Mutating a nanobody against a DUF4280 domain protein

A proline in a surface loop was the landmark of this site, with side chains from all three CDRs of the starting nanobody gathered around it. The target was a DUF4280 domain-containing protein from Streptomycetaceae. Nothing was measured experimentally, so all structures and binding effects here are computational predictions.

Target: MGRLVVHGAAVTCSFGQGGPVPLTVLREDATAQGGPIATVADAVPLVNIPSFGVCVSPENPAVNATLESLGVLTPQPCVPVVSGPWEPGSPTVLVAGVPALTDASMCGCVWEGEITIVTAGQVATEVAG

Starting nanobody: QVQLVESGGGLVQAGGSLRLSCAASGSTFSDLVMGWYRQAPGKQRDFLAVIYILGFTYYADSVKGRFTISRDNAKNTAYLQMNSLKVEDTAVYYCAAFDFNDPLTIYWGQGTQVTVSS

This is the structural model for those sequences.
């Protein structure tokens, strides 16, 4: 059970220190109330998924290097490179053949951050998943 | 306001090399996180490489070992050295940047065409 996610949905990263930031959906093949429907493919860094500001992950090599140079892990700029698409996608709603995103979907960044959806950007449409 | 201008694109045979340049103005260059993306016809723009303000780099798996991102802060320029080019590298290549103090504002260049012939 989850809500369809649209352009402007609020997303967050477990290693980010700012609040939620807006997801961008560029394709307008299908819309819901609130805007274009997001899919599992809307995971391109700085195109779909914006920077979460800074990253504090010790798995981020730029962060990790600060331990040697500064004696303490120090936040570095976030570039949200993901390790895979959002999962799970909707089992029933497709946009141009690609599963739609639900507010239960998540993806990971390459530095072990968990990227999750805080608000779907619309409340009218719930789907399985 | 940051402005980015790419150059160095063109036609090259498979197996060849090109170096792309991205000249930046309108901000302190040493505060910019710089990146390269590409967009093939009919596809979404894809991430290729990023260089952090302290020089650390990360690459997409599809180009790792063939492409190298670098920066020259004295010239306010980032580079993408592309070696062992393949036909599937044909795309418009975009430079991207953000100031680490304002990471929600992403600046994009206009793009430069790279065409790899067999």
């Amino acid at each position: 059970m989850g809500r369809l996610v649209v352009h402007g949905a609020a997303v967050t990263c477990s290693f980010g220190q700012g609040g939620p930031v807006p997801l961008t959906v560029l394709r307008e093949d299908a819309t819901a109330q609130g805007g274009p429907i997001a899919t599992v493919a809307d995971a391109v860094p700085l195109v779909n998924i914006p920077s979460f500001g800074v990253c504090v992950s010790p798995e981020n090599p730029a962060v990790n290097a600060t331990l040697e140079s500064l004696g303490v892990l120090t936040p570095q700029p976030c570039v949200p490179v993901v390790s895979g698409p959002w999962e799970p996608g909707s089992p029933t709603v497709l946009v141009a053949g690609v599963p739609a995103l639900t507010d239960a979907s998540m993806c990971g960044c390459v530095w072990e951050g968990e990227i999750t959806i805080v608000t779907a950007g619309q409340v009218a449409t719930e789907v399985a998943g | 306001q940051v402005q980015l201008v790419e150059s160095g694109g063109g036609l090259v045979q498979a197996g060849g090399s090109l170096r792309l340049s991205c000249a930046a103005s309108g901000s302190t260059f040493s505060d910019l996180v710089m990146g390269w993306y590409r967009q093939a016809p009919g596809k979404q723009r894809d991430f290729l490489a990023v260089i952090y303000i302290l020089g650390f780099t990360y690459y997409a798996d599809s180009v790792k070992g063939r492409f190298t991102i670098s920066r020259d802060n004295a010239k306010n320029t980032a580079y993408l050295q592309m070696n062992s080019l393949k036909v599937e590298d044909t795309a418009v290549y975009y430079c991207a940047a953000f100031d680490f103090n304002d990471p929600l504002t992403i600046y994009w260049g206009q793009g430069t065409q790279v065409t790899v012939s067999s």

Numbering runs sequentially along each chain, without an antibody scheme. That proline was target P77, in a largely nonpolar site made mostly of loops. Binder framework residues Y37, Q44, R45, F47 and W108 also took part, chiefly along target V44 to N48. Mutations always refer to the binder, and each mutant was compared with the parent, meaning the best design so far.

1. F98V shrank a CDR3 phenylalanine that rested on target L46, P77 and V79. The mutant was predicted to grip about as tightly as the parent, which stayed in place. Valine only grazed target L46 and P77, but the backbone of binder P103 gained a hydrogen bond to target S51, perhaps offsetting the lost packing.

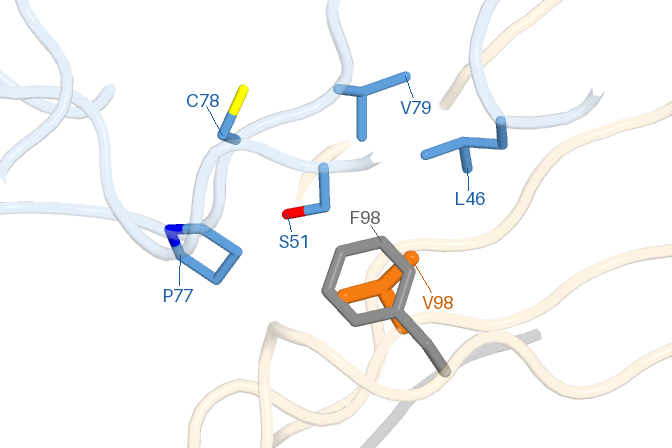
F98V near target L46, P77 and V79, with the old side chain gray, the new one orange and target residues blue. In every panel, a dashed line is a polar contact in that particular model; the discussion ignores those that don't recur across predictions.

2. F98Y added a hydroxyl to the same ring. Predicted binding was diminished. Tyrosine hydrogen-bonded to target S51 and the G53 backbone and kept P77, but left L46 and V79. The new polar bonds apparently did not repay the lost nonpolar contact.

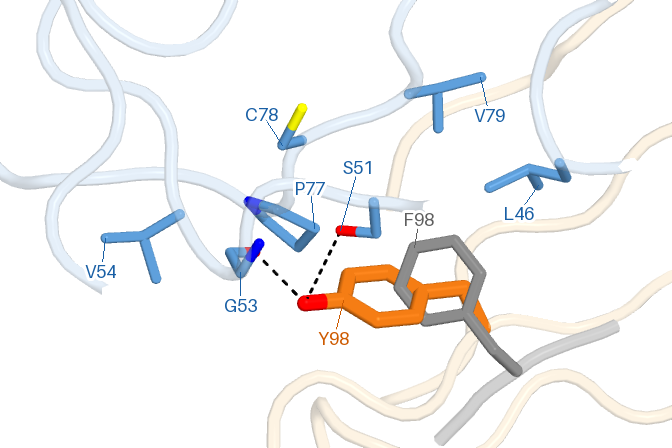
F98Y among target L46, S51, G53, P77 and V79.

3. F100I replaced the CDR3 ring lying against target P77. Per the model, it probably lowered affinity. Isoleucine still reached the proline, while binder Q44 lost its hydrogen bonds to the target. Aromatic faces stack well on proline, and a branched chain may have been a poor substitute.

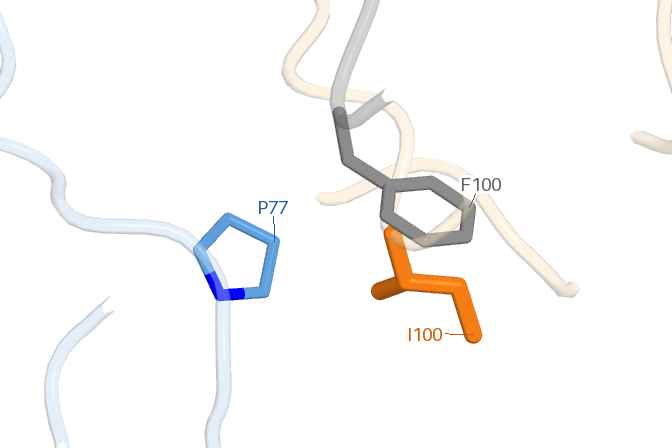
F100I beside target P77.

4. F100L put leucine in place of that same ring on target P77. It came out as strongly affinity-reducing in the prediction. The proline contact survived, and only binder Q44's hydrogen bond to the target A41 backbone went. That again suggested a preference for the ring, though the contacts did not explain the size of the drop.

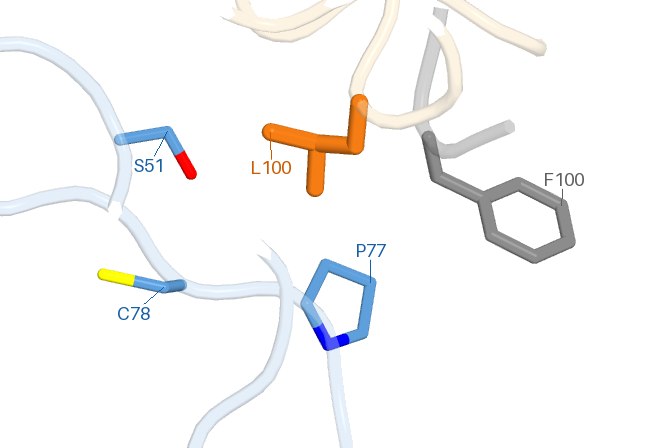
F100L with target S51, P77 and C78.

5. Y52N, F98I and F100Y changed three aromatics around target P77, with CDR2's Y52 also touching target A62 and V79. Together they were predicted to impair binding severely. The model could not place the binder reliably, so no new contacts could be read and no single mutation blamed.

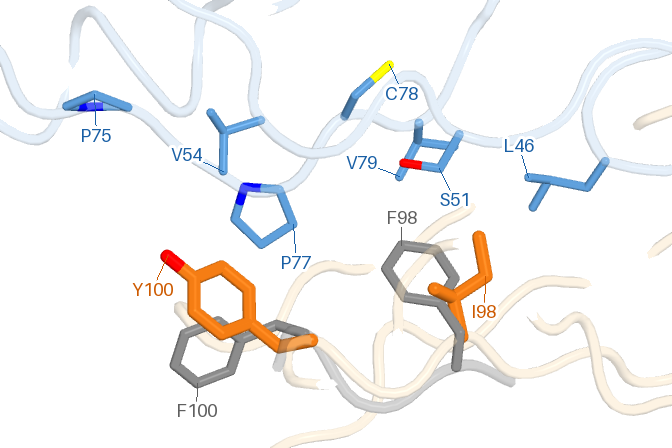
F98I and F100Y near target L46, S51, P77 and V79.

6. F56H, F100P and N101R altered a CDR2 ring on target helix residues P61 and A62, the ring on target P77, and a CDR3 residue without a steady partner. The computed effect was very unfavorable. Histidine and proline kept the old partners, arginine found none, and binder F98 lost target P77. Removing the F100 ring was one plausible cause, but it was not isolated.

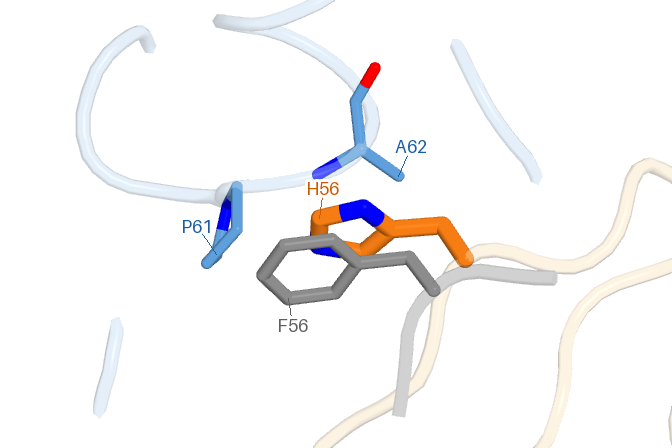
F56H against target P61 and A62.

7. Y58L, P103N and I106M changed a CDR2 tyrosine covering target V81, V110 and W111, and CDR3 residues touching target G53 and L46, respectively. The mutant was expected to grip far more loosely than the parent. No dependable binding arrangement emerged, leaving the cause unresolved.

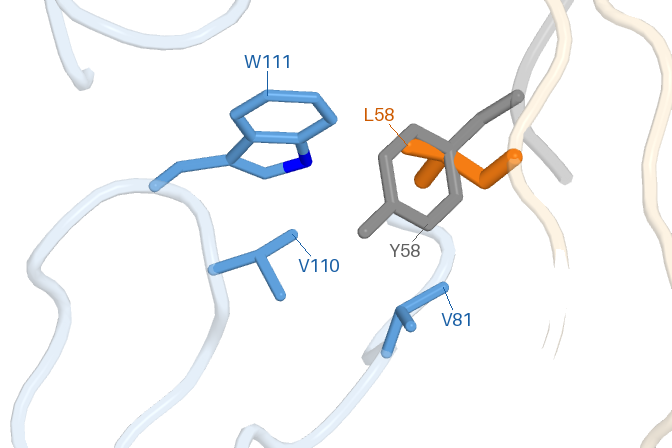
Y58L facing target V81, V110 and W111.

8. Y52R, Y58N and L104F replaced the tyrosine on target A62, P77 and V79, the tyrosine on target V81, V110 and W111, and a CDR3 leucine on target S51. Modelled binding was greatly diminished, and the binder's position was again uncertain. Putting two polar side chains against greasy surface may have been costly.

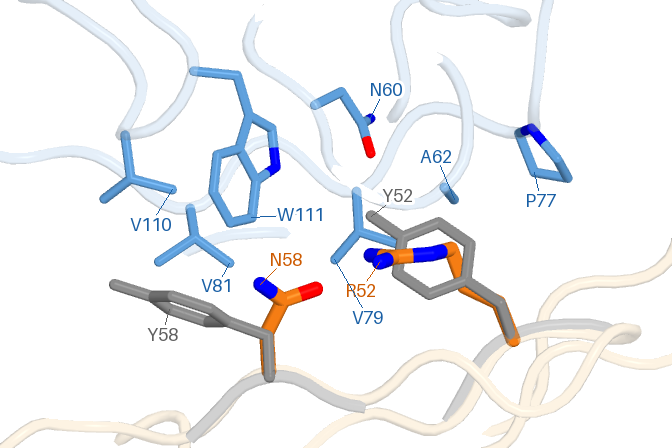
Y52R and Y58N, laid onto the parent's pose, near target A62, P77, V79, V81, V110 and W111.

9. L54V, Y58D and F98I combined a CDR2 residue that brushed target Q76 with the rings on the target's W111 and L46 patches. Per the model, affinity probably did not change, and the parent stayed. V54 met target A62, I98 held target L46, and D58 hardly reached its patch. Binder Y52 gained a hydrogen bond to target W111, which may have compensated. In this combination, at least, the Y58 ring was dispensable.

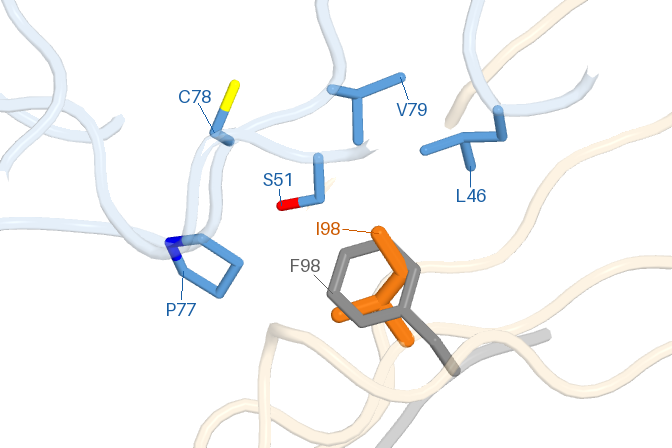
F98I near target L46, P77 and V79.

10. L54Y enlarged the residue that skimmed target Q76. The prediction classed it as strongly affinity-reducing. Tyrosine settled against that glutamine, as did binder F100, and no contact was lost. The contacts did not explain the result, although a bulky ring may have suited this part of CDR2 poorly.

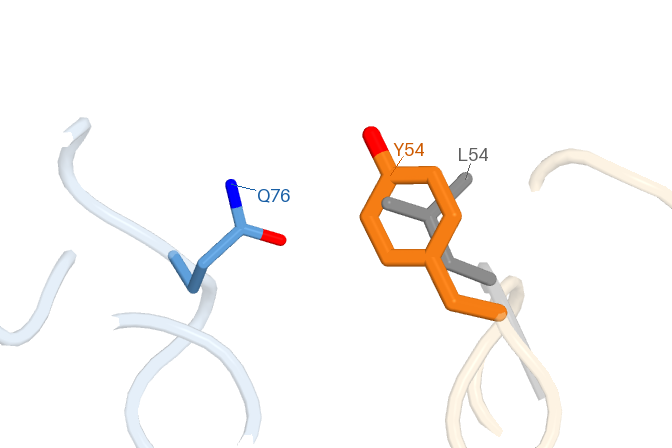
L54Y beside target Q76.

11. Y52W, F98D and F100L revisited the three aromatics around target P77. Together they probably made no difference to modelled binding, and none was kept. Tryptophan lay against target A62, V79 and W111 and hydrogen-bonded to the P77 backbone. Aspartate made only faint contact, and leucine stayed on the proline. Since F100L alone had fared so badly, its companions seemed to compensate.

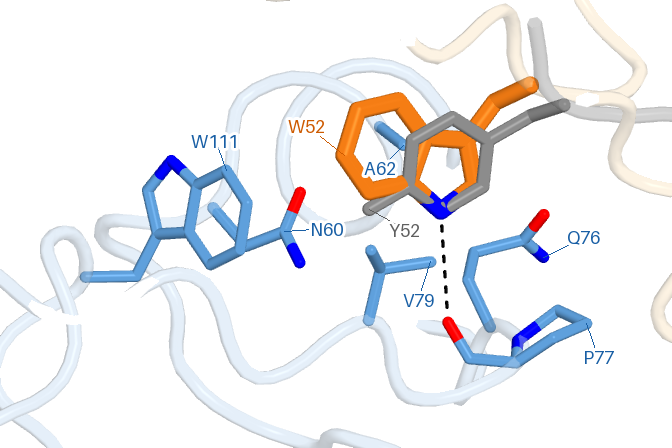
Y52W among target A62, P77, V79 and W111.

12. F98L put leucine where phenylalanine had touched target L46, P77 and V79. The predicted effect was favorable, and this mutant became the parent. Leucine lay against target S51, and the backbone of binder P103 hydrogen-bonded to that serine. F98V had gained the same bond without benefit, so leucine's size and shape may simply have fitted better.

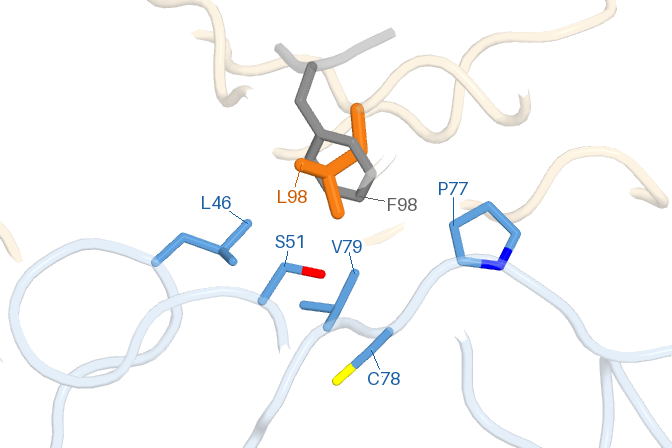
F98L near target L46, S51, P77 and V79.

13. I53L swapped isomers at a CDR2 position resting on target P77. The mutant was expected to grip about as tightly as the F98L parent, which was retained. Leucine kept the contact and nothing else shifted, suggesting that either branching pattern served.

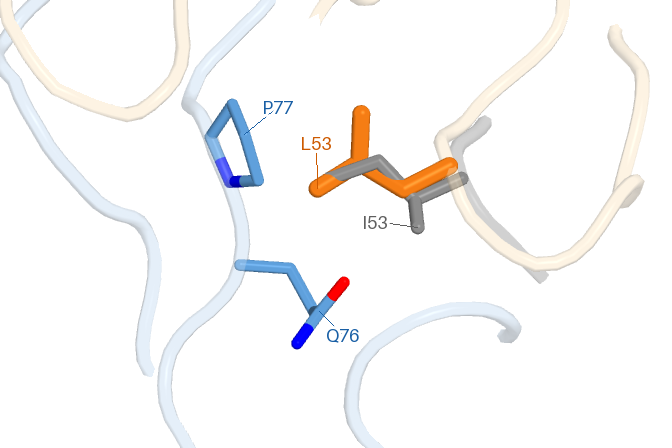
I53L beside target Q76 and P77.

14. Y52L, P103S and L104Q came next. In the parent, Y52 touched target A62 and hydrogen-bonded to W111, P103 engaged target S51 and G53, and L104 lightly brushed target V21 and S51 to G53. Predicted binding was diminished. L52 reached target V79 and W111, but S103 lost the hydrogen bond, Q104 had no steady partner, and some framework packing went. A more polar, less rigid CDR3 may have been responsible.

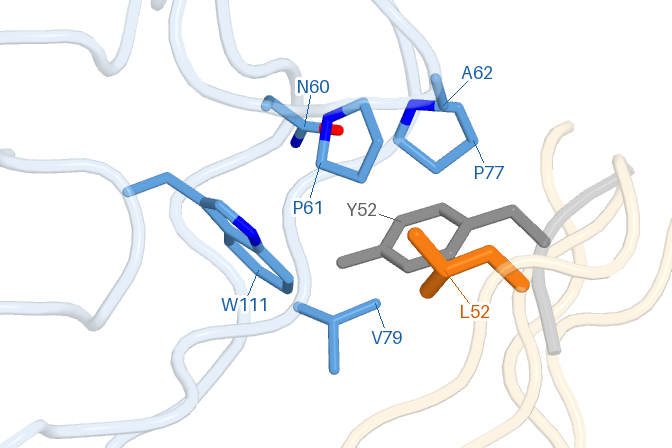
Y52L among target A62, V79 and W111.

15. Y52M, L54G and L104F changed the tyrosine at target A62 and W111, a leucine now grazing target A62, and the leucine near target V21 and G53. Per the model, they probably boosted affinity, and all three were carried forward. Methionine rested on target W111, glycine made no steady contact, and phenylalanine pressed against target V21 and G53. Sulfur suits an aromatic neighbor, and a ring can lie flat over glycine, but neither explanation was tested alone.

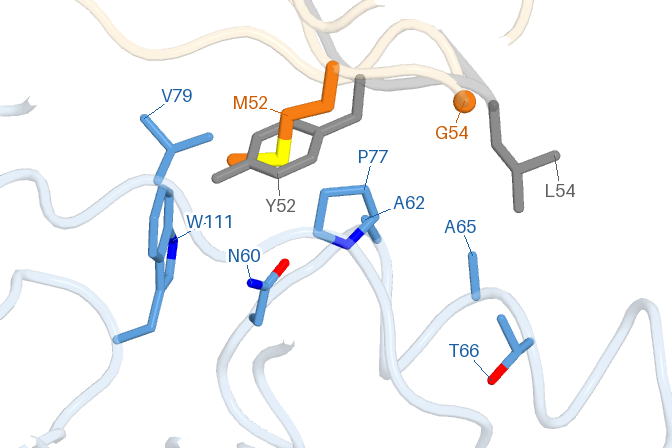
Y52M and L54G near target A62, V79 and W111.

16. I53L, N101Y and I106D altered the isoleucine on target P77, the asparagine with no steady partner, and the isoleucine on target L46. The set was predicted to be affinity-enhancing and became the parent. L53 kept the proline, Y101 found no partner, and D106 scarcely reached target L46, which binder W108 now covered. I53L had been neutral on the earlier parent, hinting at the other two, but the contacts offered no clear explanation.

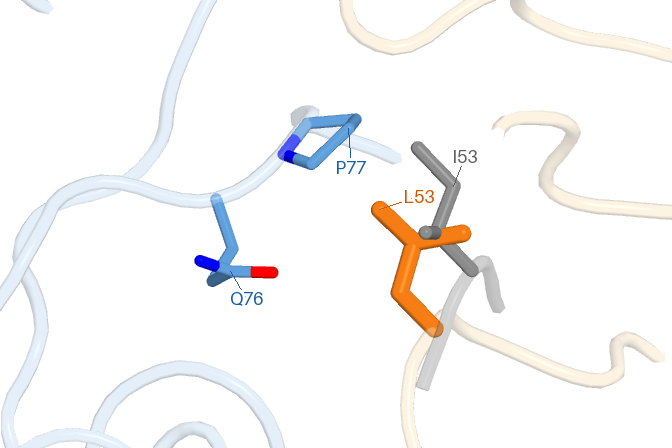
I53L with target Q76 and P77.

17. L53S put a small polar residue where leucine touched target P77. It probably impaired binding in the model and was dropped. Serine made no steady contact, and binder M52 lost target P61. With isoleucine and leucine both acceptable, the position seemed to need enough nonpolar bulk to reach the proline.

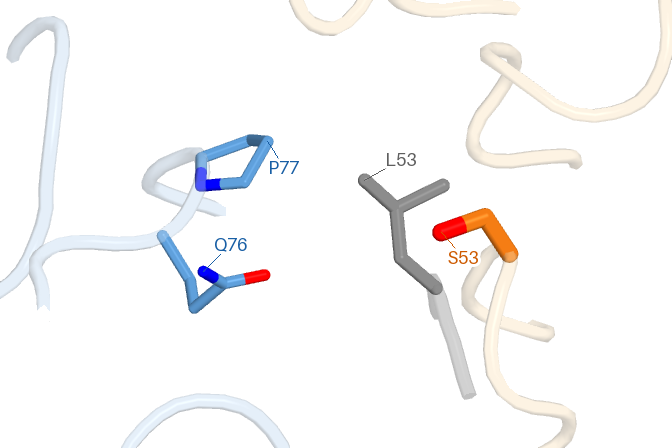
L53S near target Q76 and P77.

The best design was mutant 16, carrying Y52M, I53L, L54G, F98L, N101Y, L104F and I106D. It was predicted to bind far better than the starting nanobody, with a confidently modelled interface.

Final nanobody: QVQLVESGGGLVQAGGSLRLSCAASGSTFSDLVMGWYRQAPGKQRDFLAVIMLGGFTYYADSVKGRFTISRDNAKNTAYLQMNSLKVEDTAVYYCAALDFYDPFTDYWGQGTQVTVSS

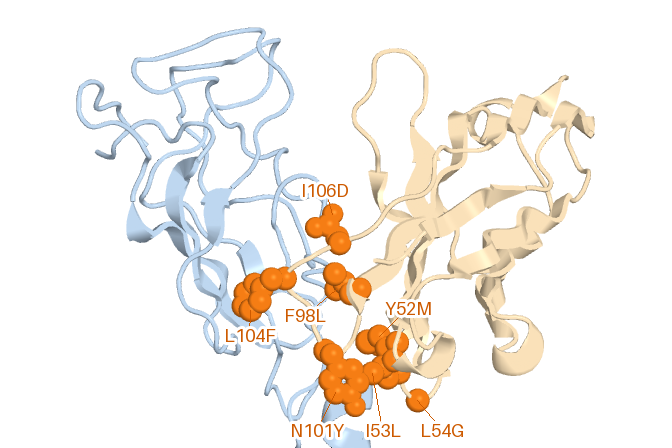
The final complex, with the target pale blue, the binder pale orange and side chains differing from the start as orange spheres.

Overall, the predictions favored nonpolar cover for target P77, from binder V33, a leucine or isoleucine at 53, and phenylalanine at 100. At binder 98 they preferred leucine, which ended up against target L46. Methionine at 52 by target W111, glycine at 54 and phenylalanine at 104 by target F52 and G53 were favored as a set, as were Y101 and D106 alongside L53.

The rest of the interface was carried by retained binder residues: F56 on the target helix, Y58 on target V81, V110 and W111, P103 at target S51, and the framework along target V44 to N48. These were not tested singly. The predictions argued against tyrosine at 54 or 98, serine at 53, and a lone swap of F100 for leucine or isoleucine. They also warned against judging by new contacts, since an added hydrogen bond or ring contact could accompany weaker predicted binding.